# Designing a minibinder for ribosome-binding factor A

The binder covers a surface of bacterial ribosome-binding factor A that runs from a group of charged strands, across neighboring loops, and along a helix with exposed hydrophobic side chains. All structures and binding effects described here are computed, and none has been measured.

Target sequence: MSAERALRVAQSIKKELAEMIRRDLKDPRLSVSGLISITEVECSPDLRAVKVFVSIFGQGDRQAIMDALNEQAGYIRGEICRRLKLRFAPELSFKLDDSLERGSKVADLLGKISRGEV

Starting binder, a helical protein of 94 residues: SKARTLRNAQEAIDTAKGQIKDMKKALKKLKSPKKRRQLREVIKVVERELRKTIKFKKKAKKNFSTEAAWAFRDRHNATLDKALKMLEEVVNGN

Predicted complex (target, then binder):
Amino acid sequence: MSAERALRVAQSIKKELAEMIRRDLKDPRLSVSGLISITEVECSPDLRAVKVFVSIFGQGDRQAIMDALNEQAGYIRGEICRRLKLRFAPELSFKLDDSLERGSKVADLLGKISRGEV
Amino acid sequence: SKARTLRNAQEAIDTAKGQIKDMKKALKKLKSPKKRRQLREVIKVVERELRKTIKFKKKAKKNFSTEAAWAFRDRHNATLDKALKMLEEVVNGN
């Protein structure tokens, strides 16, 4: 199993996941699909483990969205396996990518200190 | 991937350096001895994480491992979440 294949599979999974979230997953917690972005997909070299990094914008309940994705991971892994014709279904885990939100919060808090509001 | 991991590590290094600089400037504006002590603790946490990130980047450049990169990312994010909560306490605490 080559690293180039793992990278190609990761990109295919990213495309399929974006499509599934937009069109196929019926969970009400995911009804705000326009606010959900898949920022990164990483596969282990043997394609048995896949980490999916998700960014959520706006007022959506981030925990509820992450819970919905992780609760549906079994269904999602089965569909990905079928659509990409993988030999076995990879184990999926969804992680919140909140690095941009964190940076914005830090800047806001430091701004308050600089303006004498603290 | 190795390339993405190294780029992300460098971006984290640059961000931490900027944040440490801004926090040190903010420290000069705080009057409360308690809030000043709290902000110094935040700075220490971020400085320590910066050193770990530099060390991680060097290790990953020499000997890349996907599993090591995932473990580092999880721990790194947990540390930065802790630092943010500490900073919130400086600004929003009594």

Each mutant is made from the working design, the best so far, and compared with it. Substitutions are always in the binder.

## 1. L80Y

What happens when L80Y puts an aromatic ring in helix 3?

Result: The substitution is predicted to weaken binding, and L80 stays. Tyrosine rests against target R102 as leucine does, but binder L84 loses R102, and binder W70 loses target C43 and S44. The ring may disturb how the helix sits.

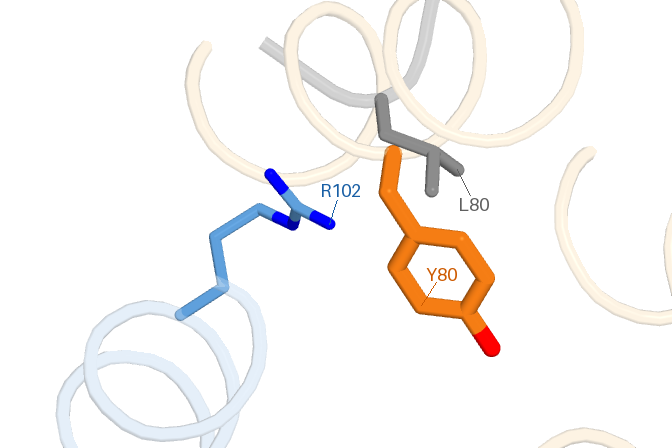
L80Y beside target R102, with the old side chain gray, the new one orange and the target's residues blue. These views use one predicted model apiece and draw its polar contacts as dashes; the text follows the consensus of the predictions, so the two can differ.

## 2. D81N

How does removing a negative charge from helix 3 with D81N affect binding?

Result: A gain is predicted, and N81 joins the working design. Aspartate forms a salt bridge with target R102 but lies near the negative D98. Asparagine hydrogen-bonds to both, and binder N77 gains a hydrogen bond to R102. Relief of repulsion probably outweighs the lost contacts, including binder D74's salt bridge to target K51.

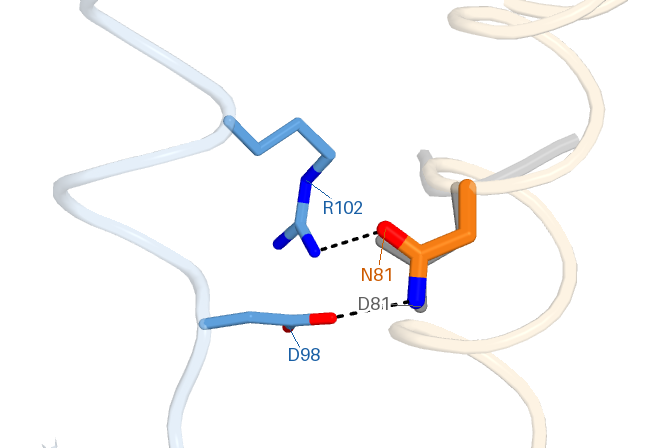
D81N with target D98 and R102.

## 3. V91N

What follows when V91N makes the end of helix 3 more polar?

Result: Predicted binding is about the same, so V91 stays. Valine touches target L109, K112, I113 and V118, while asparagine keeps only L109 and V118. This edge of the interface appears tolerant.

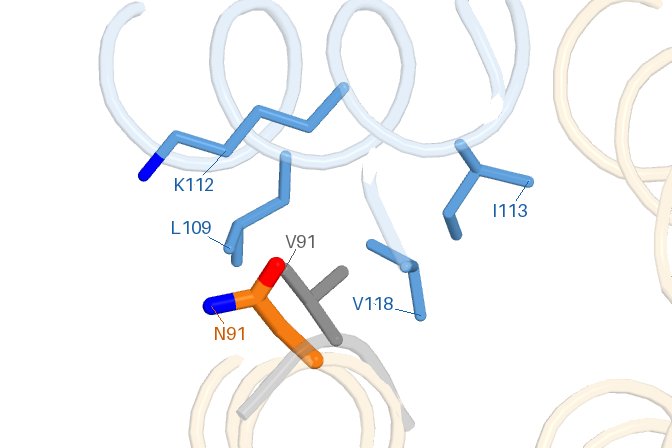
V91N with target L109, K112, I113 and V118.

## 4. L30K

What does L30K do in the loop after helix 1?

Result: It brings a predicted loss and is dropped. Leucine lies against target I113 and V118. Lysine keeps V118 and hydrogen-bonds to its backbone, but gives up I113, while binder K35 and L87 also lose contacts. The new bond seems a poor trade for hydrophobic packing.

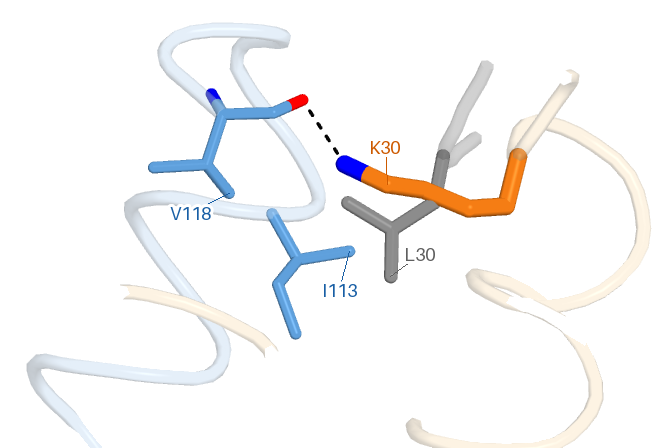
L30K with target I113 and V118.

## 5. R4M, Q19L and L80Q

What is the joint effect of R4M and Q19L in helix 1 and L80Q in helix 3?

Result: Little change is predicted, and none is kept. M4 still touches target E40 but lacks arginine's salt bridge to E42. L19 only grazes target V106, where glutamine packs, and Q80 retains target R102. Binder W70 gains contacts with target E42, C43 and S44, so opposing effects may cancel.

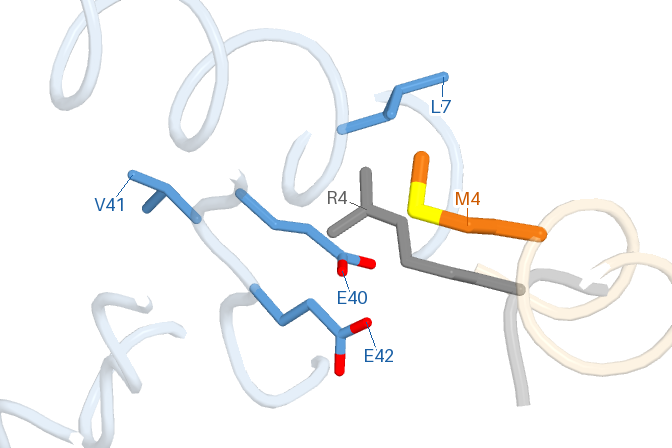
R4M with target L7, E40, V41 and E42.

## 6. E88Q

Does swapping an acid for an amide with E88Q in helix 3 matter?

Result: Predicted binding holds steady, and E88 remains. Both side chains lean on target L109, a contact that needs no charge. Binder D74 regains its salt bridge to target K51 without evident benefit.

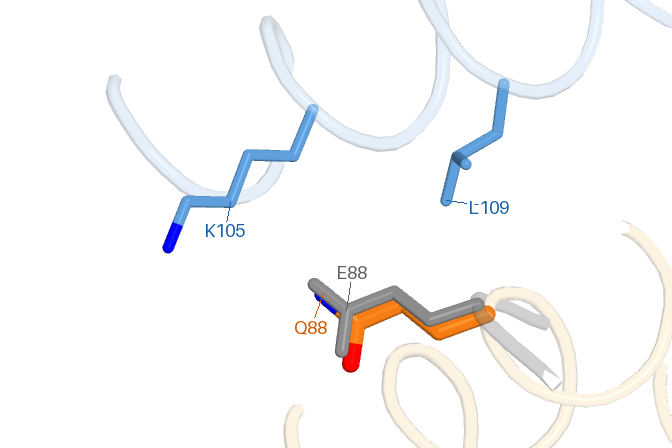
E88Q with target K105 and L109.

## 7. L80M

How does the unbranched side chain of L80M fare in helix 3?

Result: The prediction is essentially unchanged, so L80 stays. Methionine takes over leucine's contact with target R102, as might be expected of a flexible, nonpolar residue of similar size.

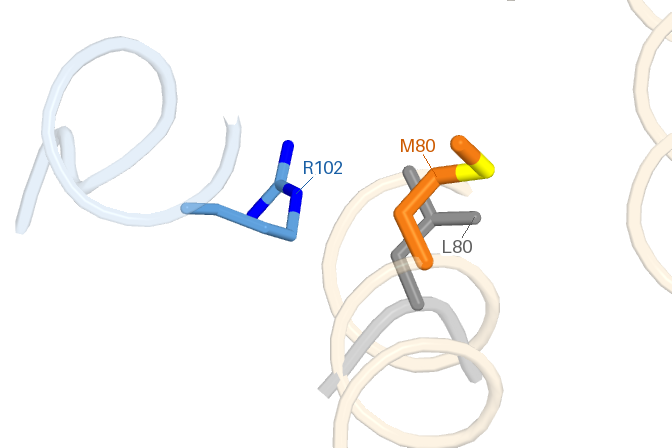
L80M with target R102.

## 8. L84F

What comes of enlarging a hydrophobic residue in helix 3 with L84F?

Result: Binding is predicted to weaken, and L84 is retained. Phenylalanine adds target V106 and L109 to leucine's partners, R102 and K105. However, binder S1 and R4 lose polar bonds to target E42, and binder N77 loses its bond to R102. Accommodating the ring may shift the binder.

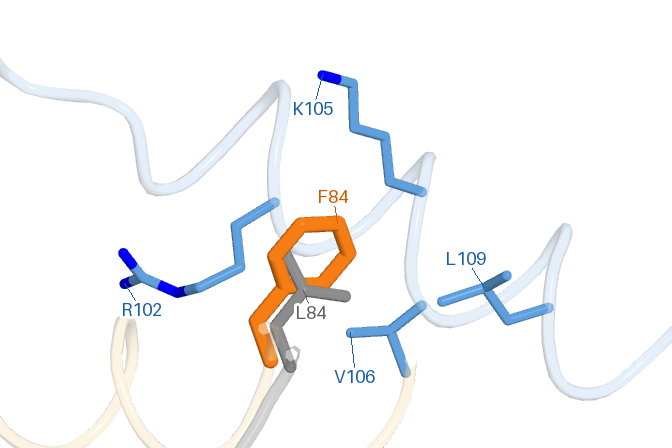
L84F with target R102, K105, V106 and L109.

## 9. K35Y

What happens when K35Y trades a charge for a ring in helix 2?

Result: No clear difference is predicted, and K35 stays. Either residue touches target V118, suggesting that this contact is not selective. Binder W70 recovers target C43 and S44 to little effect.

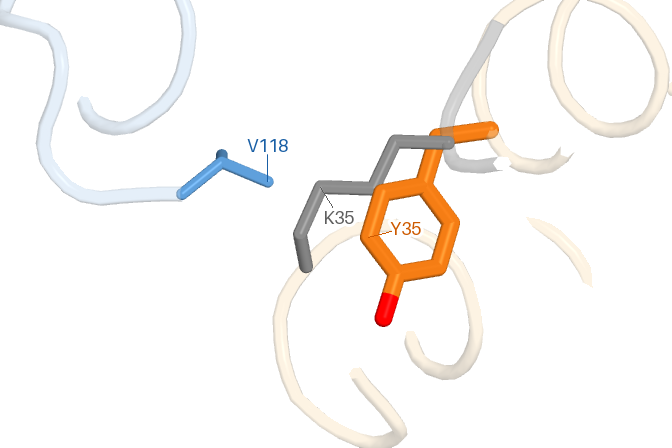
K35Y with target V118.

## 10. L80H

How does helix 3 respond to the small polar ring of L80H?

Result: This mutant shows a predicted loss and is set aside. Histidine preserves the contact with target R102, while target E42 loses its bonds to binder S1 and R4 and gains one to W70. Taken with tyrosine, this suggests that rings suit position 80 less well than leucine or methionine.

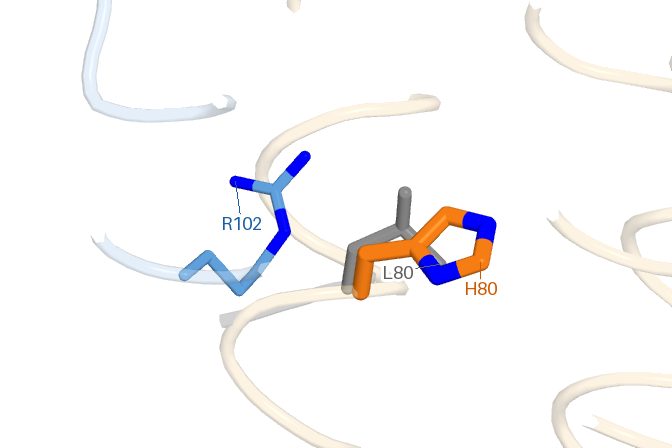
L80H with target R102.

## 11. T66I

What is the effect of T66I, which removes a hydroxyl at the start of helix 3?

Result: It is predicted to strengthen binding, and I66 is carried forward. Threonine only brushes target P45, whereas isoleucine settles against target E42. Binder W70 gains a hydrogen bond to E42 and contacts with target C43 and S44, although binder R4 loses its salt bridge to E42. The added hydrocarbon probably seats this end of the helix better.

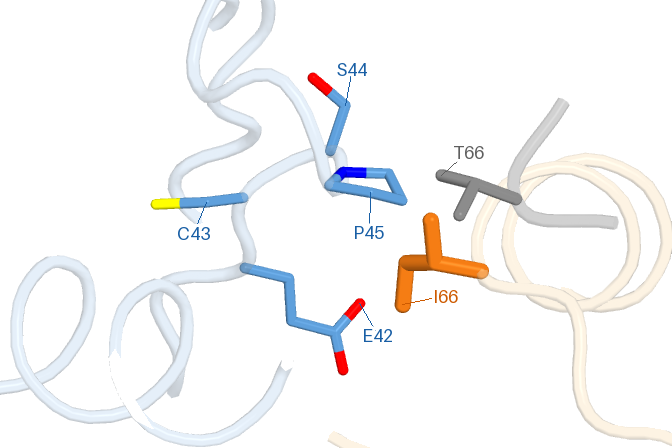
T66I with target E42, C43, S44 and P45.

## 12. E67F

What does E67F, an acid-to-aromatic substitution early in helix 3, do?

Result: A predicted gain puts F67 in the working design. Glutamate hardly reaches target S44 and P45, while phenylalanine rests on S44, which binder W70 gives up. The ring plausibly covers this loop better than a charged group that prefers water.

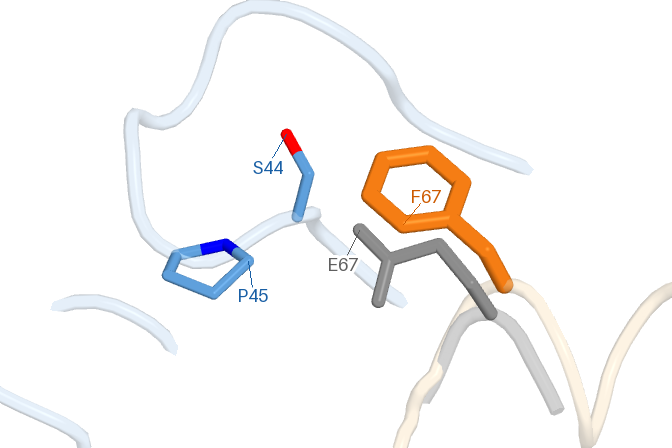
E67F with target S44 and P45.

## 13. I66K

What follows when I66K places a positive charge at the start of helix 3?

Result: The predicted loss is large, and I66 stays. Isoleucine's contact with target E42 disappears, and lysine finds no lasting partner despite the opposite charges. Binder F67 loses target S44, and binder W70 loses target C43 and A49. Position 66 therefore seems to support a whole packing cluster.

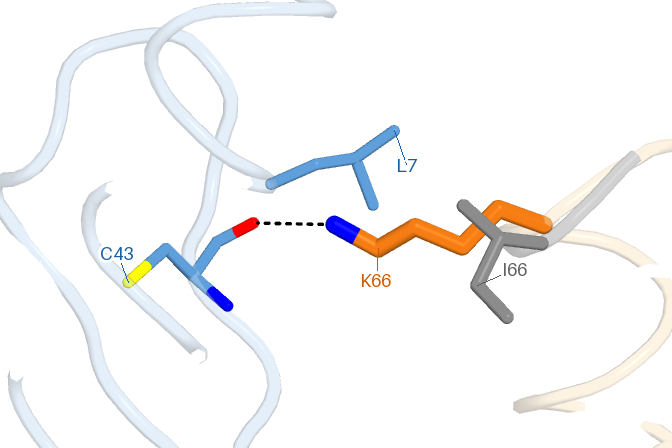
I66K with target L7 and C43, the old binder overlaid on the new pose.

## 14. L80M

How does L80M behave now that helix 3 carries I66 and F67?

Result: It is again neutral in the prediction, and L80 remains. Both residues lie against target R102, and they appear interchangeable in this background too.

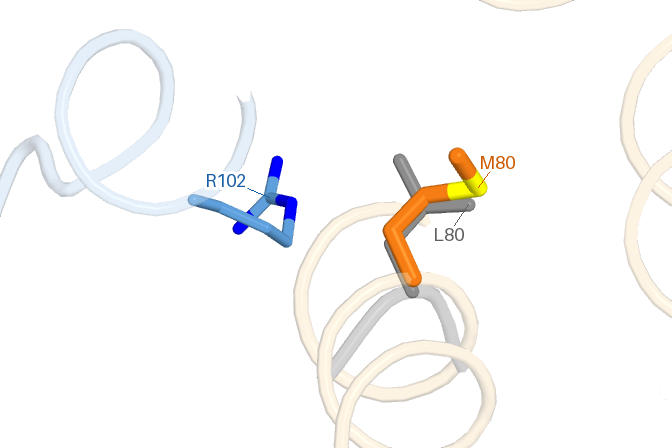
L80M beside target R102.

## 15. S65D, N77D and L80M

What happens when S65D, in the loop before helix 3, accompanies N77D and L80M within that helix?

Result: Together they are predicted to strengthen binding, and all three are kept. Position 65 has no stable target contact before or after, and M80 keeps leucine's contact with target R102. D77 replaces a hydrogen bond to R102 with salt bridges to target K95 and R102, though it sits near the negative D98. Since L80M alone changes little, these bridges are a plausible explanation, but no mutant separates N77D from S65D.

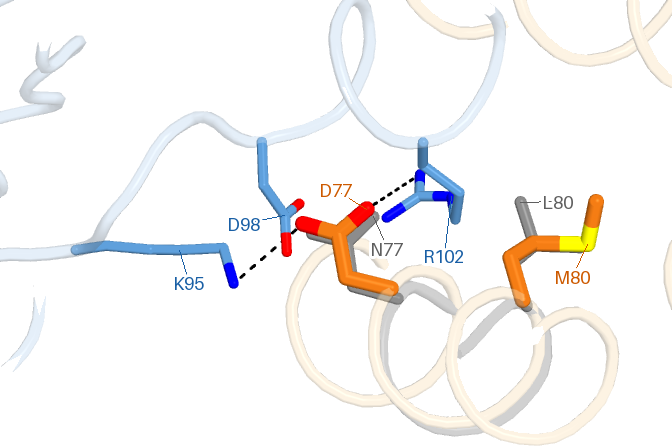
N77D and L80M with target K95, D98 and R102.

## 16. D22E

Does lengthening an acidic side chain in helix 1 with D22E alter binding?

Result: Predicted binding scarcely moves, so D22 stays. Both residues merely skim target L110, whose nonpolar side chain offers a carboxylate no partner.

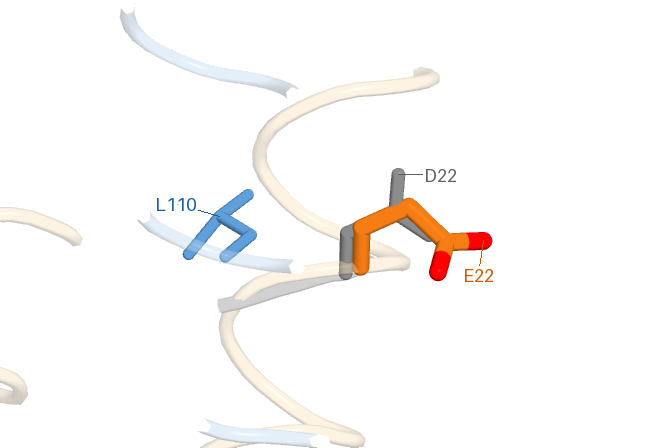
D22E with target L110.

## The final design

The best design carries S65D, T66I, E67F, N77D, L80M and D81N. It shows a large predicted gain over the start, and its interface is modelled with confidence.

Final sequence: SKARTLRNAQEAIDTAKGQIKDMKKALKKLKSPKKRRQLREVIKVVERELRKTIKFKKKAKKNFDIFAAWAFRDRHDATMNKALKMLEEVVNGN

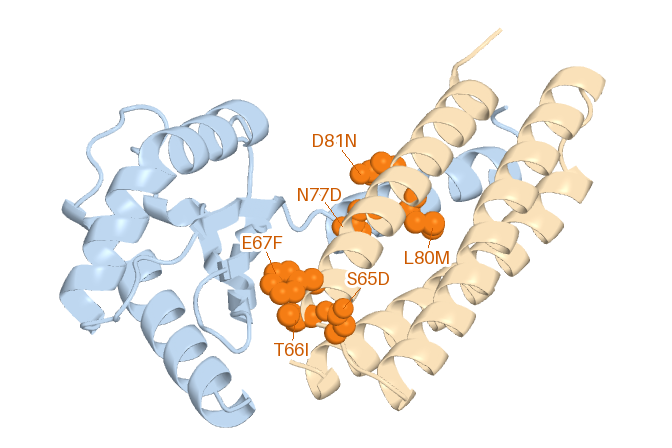
The whole final complex, with the target pale blue, the binder pale orange and side chains that differ from the start as orange spheres.

## What this target wants from a binder

Binder helix 3 carries most of the modelled interface. At its start, the predictions favor nonpolar and aromatic side chains, with I66, F67 and W70 covering target E42, S44, A49 and K51.

In the middle, they favor polar residues matched to their surroundings. Binder R73 pairs with target E40 and D97, while binder D74 and D77 engage target K51, K95 and R102. At binder position 81, a neutral amide bonds to both D98 and R102 of the target and is preferred to an acid.

Along the target's helix and the tail beyond it, they favor nonaromatic hydrophobic residues: leucine or methionine at binder position 80, and leucine at 30 and 84. Binder M23, A26, L87 and V91 complete this patch, though 91 tolerates asparagine.

The predictions argue against rings at binder positions 80 and 84, lysine at 30 and, most strongly, lysine at 66.